The target was a bacterial adenosylcobinamide kinase, with this sequence: MSPNTDTSSPRMTLVVGGTRSGKSQYSEKIASGFGKKILYVATAEVWSGSGSLEYRILKHRERRPQEWPTLECPRNVAATVQASSLLEQVDGVILECVTLLASNILYDQKDPAEYLPFQDALIREIEALKELISRSPVPWVLVSSETGMGIVQPDPETRHYCDGLGIANQLLAKSADEVYFMVAGLPVTVKK

The starting design was a 63-residue minibinder: SFDFSKVNISEDVDPEIVKRLAEFIIEEFPENKDRIREVYEQNKGDLELAFTMLLILLRRLAR

Every structure described here is a computed model of the complex, and every binding outcome is a prediction rather than a measurement.

## Step 1: N43L and T52I

Together, N43L in the binder's helix 2 and T52I in helix 3 were predicted to be beneficial, and the result became the working design. N43 had only grazed the target's Q153 and T158, whereas leucine rested against both. Isoleucine kept threonine's contact with target Y161. Added hydrophobic surface may have outweighed a lost backbone hydrogen bond to target T19, though neither edit was tested alone.

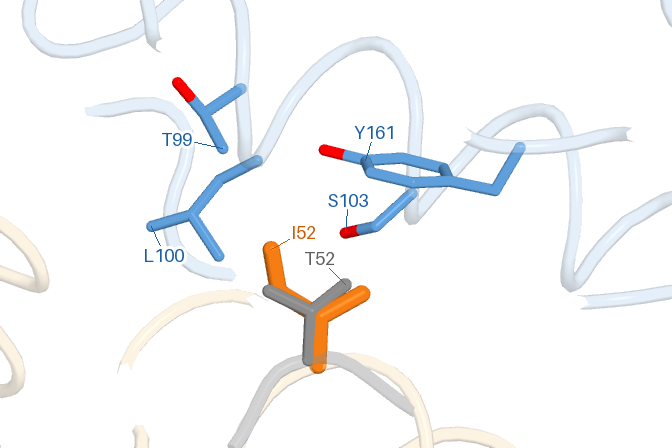
T52I near T99, L100, S103 and Y161, with the old side chain gray, the new one orange and target residues blue. In every panel, a dashed line is a polar contact in that particular model; some don't hold up in repeat predictions, and the text doesn't count them.

## Step 2: D3Y, S5M, V13R and I52Y

The edits D3Y, S5M and V13R in the N-terminal loop, with I52Y, were predicted to be strongly deleterious and were dropped. Binder positions 3 and 5 had lacked stable contacts, V13's backbone had bonded to target R20, and I52 had met target Y161. The variant could not be placed reliably, so crowding by the larger tyrosine at 52 is only a guess.

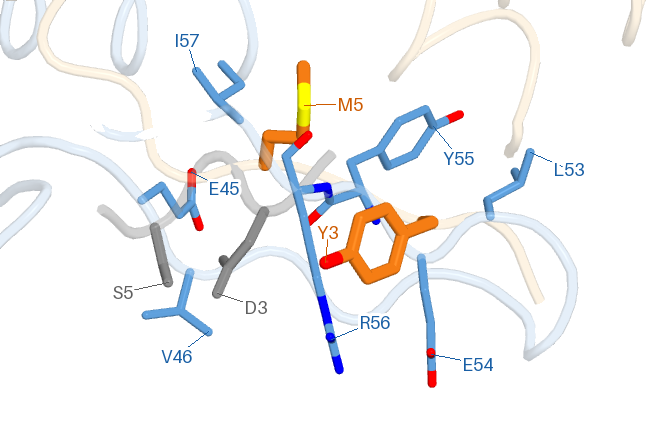
D3Y and S5M, overlaid on the earlier pose, near target E45, V46 and L53 to I57.

## Step 3: S5R, S10V and E48I

A beneficial prediction carried the loop edits S5R and S10V, plus E48I in helix 3, into the working design. R5 formed a salt bridge with target E72, and V10 traded serine's glancing contacts for packing against target C97, T99 and L100.

E48 had bonded to the target's T19, K23 and S145. Isoleucine instead nestled against target G18, T19, S145 and T147, perhaps avoiding the cost of burying a charge. The binder also shifted, bringing its F2 and F4 onto the target.

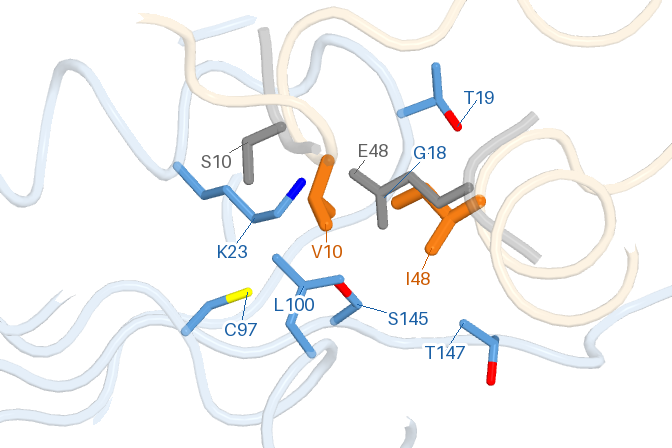
E48I and S10V among target G18, T19, K23, C97, L100, S145 and T147.

## Step 4: I48K and I56V

Two helix 3 edits, I48K and I56V, were predicted to be highly deleterious, so both isoleucines stayed. K48 hydrogen-bonded to target S145 but sat close to target K23, where like charges probably repelled. As the binder moved, the smaller V56 met target L106 and Y107 instead of S103 and L106.

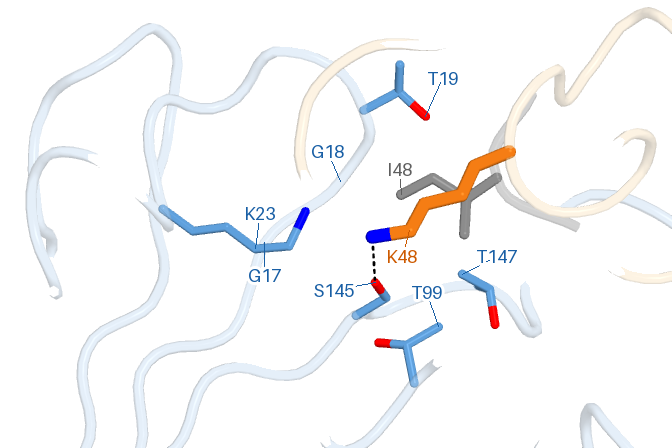
I48K beside target T19, K23, S145 and T147.

## Step 5: E11S, L47T, M53Q and R63M

Combining E11S in the loop, L47T and M53Q in helix 3, and R63M at the C-terminus gave a strongly deleterious prediction, and none was kept. The original side chains had supplied, respectively, a salt bridge to target K23, packing on target T19, packing on target E157, T158 and Y161, and hydrogen bonds to target Y107. No dependable pose emerged to show which mattered most.

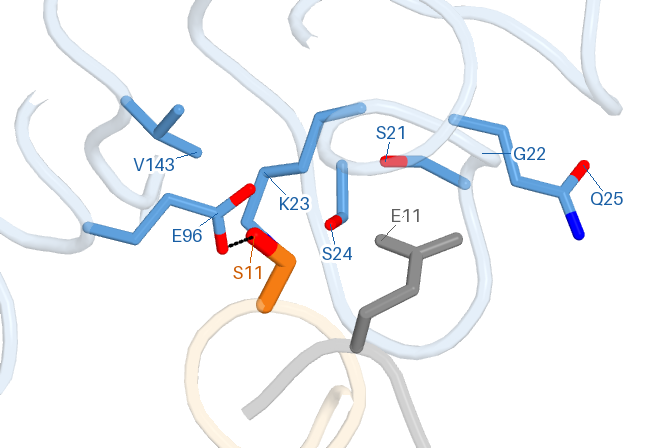
E11S near target G22, K23, S24 and Q25.

## Step 6: F2V, E27D, L43F and R63Q

F2V, E27D, L43F and R63Q, spanning the binder, were predicted to be markedly deleterious and were discarded. In the loop, valine lost most of phenylalanine's contact with target E54, L58, K59 and E62. In helix 1, aspartate lost the salt bridge to target R56, possibly for lack of reach. Although the pose changed, F43 still met target T158 and Q63 kept a hydrogen bond to target Y107.

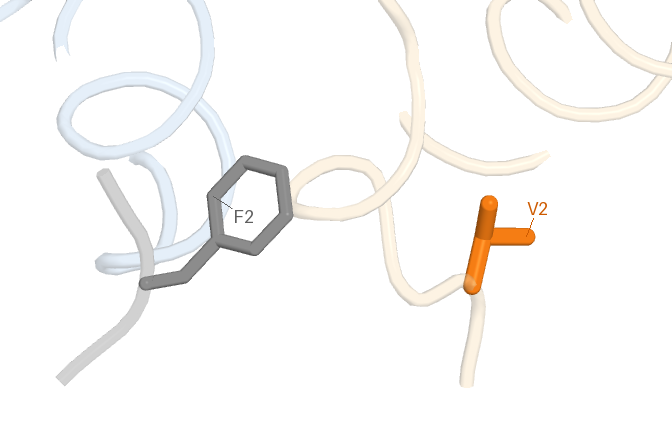
F2V, with the old binder overlaid on the new pose and no target residue near enough to draw.

## Step 7: F4W and E11I

The loop pair F4W and E11I was predicted to be deleterious, leaving the working design unchanged. F4 had lain against target A44 and E54, but the bulkier tryptophan only brushed target V46. I11 reached target C97 and L100 in a shifted pose, apparently a poor exchange for glutamate's bonds to target G22 and K23.

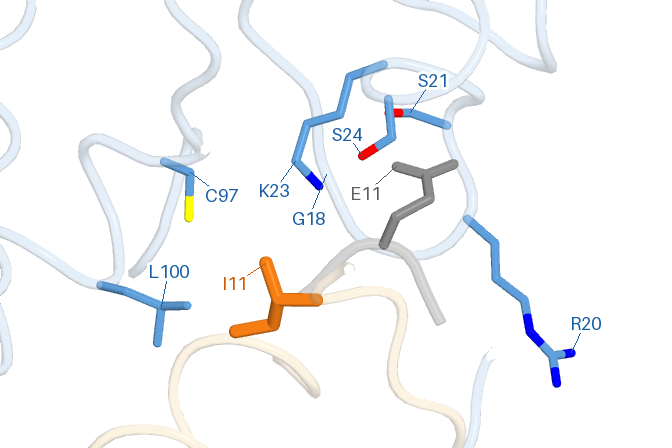
E11I with target K23, S24, C97 and L100.

## Step 8: I9W, I48T and R63H

The predicted effect of I9W, I48T and R63H was neutral, and they were not adopted. In the loop, tryptophan added target A44 and L100 to isoleucine's contact with target L58. T48 replaced packing with hydrogen bonds to target T19, while H63 nearly let go of target Y107. Gains and losses may have cancelled.

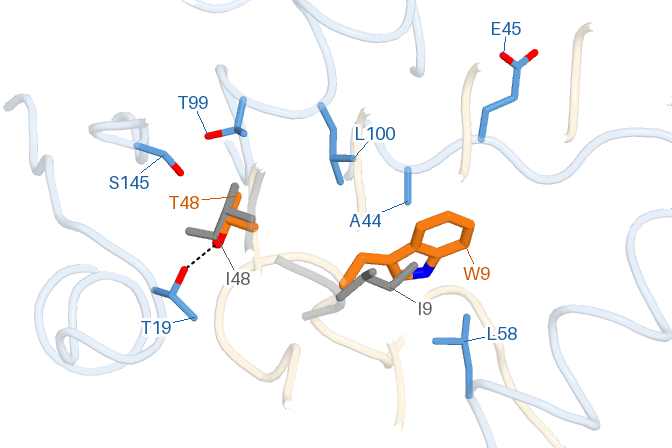
I48T and I9W near target T19, A44, L58 and L100.

## Step 9: F4R, V10N, R20E and L47P

F4R and V10N in the loop, R20E in helix 1 and L47P in helix 3 were predicted to be beneficial, and all entered the working design. N10 exchanged valine's packing for hydrogen bonds to target K23 and E96, while binder I9 took over the vacated patch around target L100.

P47 kept leucine's contact with target T19 at the start of the helix, where proline often fits well. These features may have offset the losses: R4 had no lasting partner, and E20 gave up arginine's bond to the backbone of target R56.

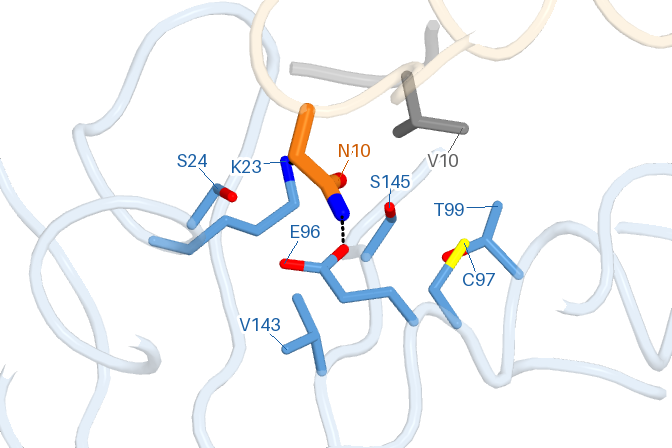
V10N beside target K23, E96, C97 and T99.

## Step 10: Q42D and L55K

With Q42D in helix 2 and L55K in helix 3, the prediction was deleterious, and neither was retained. The shorter D42 hardly reached target P154, where glutamine had rested. K55 gained a salt bridge to target E54 but abandoned target W47, suggesting that leucine's cover of the aromatic ring was worth more.

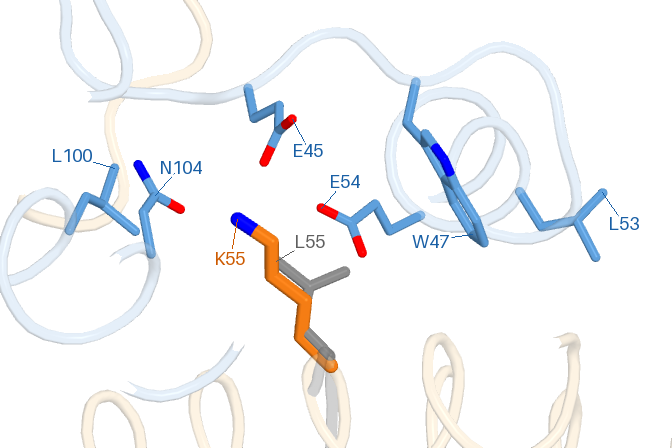
L55K near target W47 and E54.

## Step 11: R5S, N8H, I9P and E11D

The loop edits R5S, N8H, I9P and E11D were set aside as predicted to be deleterious. S5 replaced a like-charge approach to target R63 with a backbone hydrogen bond, H8 bonded to target Y40 instead of S24, and D11 gained a salt bridge to target K23. However, the binder shifted, and P9 lost isoleucine's packing on target C97, T99 and L100. The new polar bonds seemingly could not compensate.

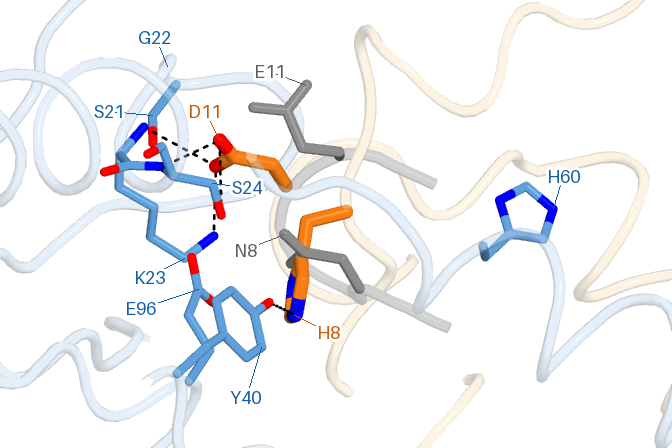
E11D and N8H among target G22, K23, S24 and Y40.

## Step 12: F2W and I52Q

Pairing F2W with I52Q was predicted to be deleterious, so the working design stood. W2 reached target Y55 and K59 from a loop position that had been idle. Q52 kept isoleucine's partners, target T99, S103 and Y161, and added a hydrogen bond to the serine. Those gains do not explain the result. Burying an amide may have been costly, and the loop lost contacts with target L100 and E96.

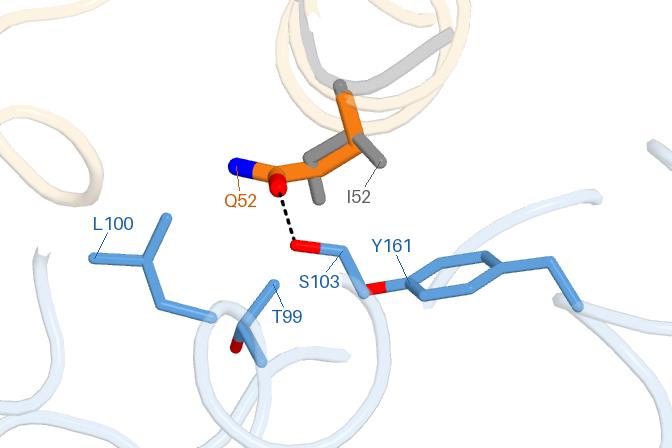
I52Q against target T99, L100, S103 and Y161.

## Step 13: L21G, M53S and R63K

For L21G, M53S and R63K, the predicted effect was strongly deleterious, and all were dropped. Glycine removed most of leucine's packing on target L53 and I57 and may have loosened helix 1. Serine offered a hydrogen bond to target T158 where methionine had spread across target E157, T158 and Y161. K63 lost arginine's hold on target Y107.

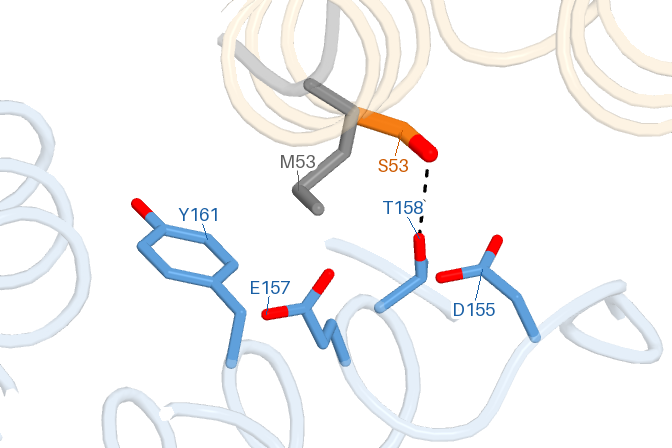
M53S near target D155, E157, T158 and Y161.

## Step 14: E11H, P47T and M53Q

E11H, P47T and M53Q were predicted to be highly deleterious and went no further. T47 still met target T19, but H11 only skimmed target S24, and the neighboring loop lost hydrogen bonds as the binder moved. Q53 made just faint contact with target D155 and T158, suggesting that a polar side chain of similar length could not replace methionine.

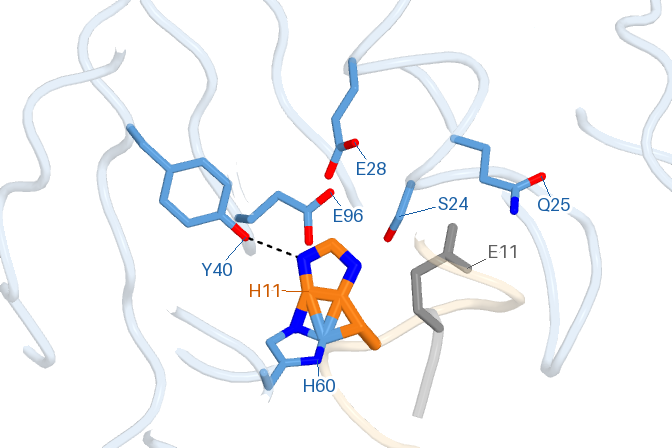
E11H beside target S24, Y40 and E96.

## Step 15: F2N, D12W, L43M and L49T

The set F2N, D12W, L43M and L49T drew a strongly deleterious prediction and was not kept. Binder position 2 stayed free, W12 settled against target L58 and R61, and M43 added target I151. In helix 3, however, T49 met only target I151, whereas leucine had packed among target T147, T158, Y161 and C162. That loss was the likeliest cause.

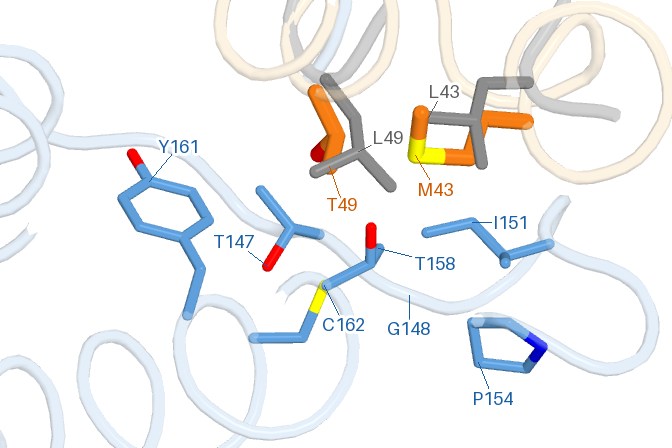
L49T and L43M among target T147, I151, T158, Y161 and C162.

## What the predictions favored

The best design came from step 9 and included the edits of steps 1 and 3. It was predicted to bind far better than the starting design.

Its sequence was: SFDRRKVNINEDVDPEIVKELAEFIIEEFPENKDRIREVYEQLKGDPILAFIMLLILLRRLAR

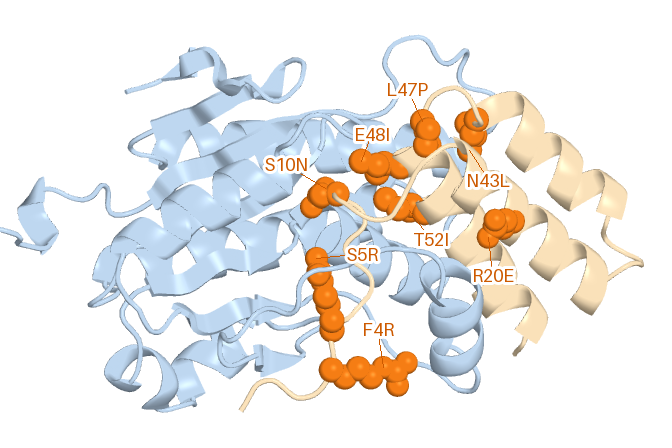
The final complex, with the target pale blue, the binder pale orange and side chains changed from the start shown as orange spheres.

Because edits always came in groups, preferences at single positions are inferences. The predictions favored a hydrophobic face on binder helix 3, with L49, I52 and M53 around target Y161, L55 on target W47 and I56 on target L106. Beside target T19, they favored proline at binder position 47 and an uncharged residue at 48, either isoleucine or possibly threonine.

Around that core, binder L21 covered target L53 and I57, E27 paired with target R56, and Q42 and L43 met target P154 and T158. Binder arginines 59, 60 and 63 gathered at target Y107. The loop did best with a hydrophobic I9 by target L100 and a polar N10 bonding to target K23 and E96.

The predictions argued against a positive charge at binder position 48, polar replacements at 49, 52, 53 or 55, glycine at 21 and proline at 9, and no step that replaced E11 helped. New hydrogen bonds and salt bridges repeatedly failed to rescue designs that gave up the hydrophobic core.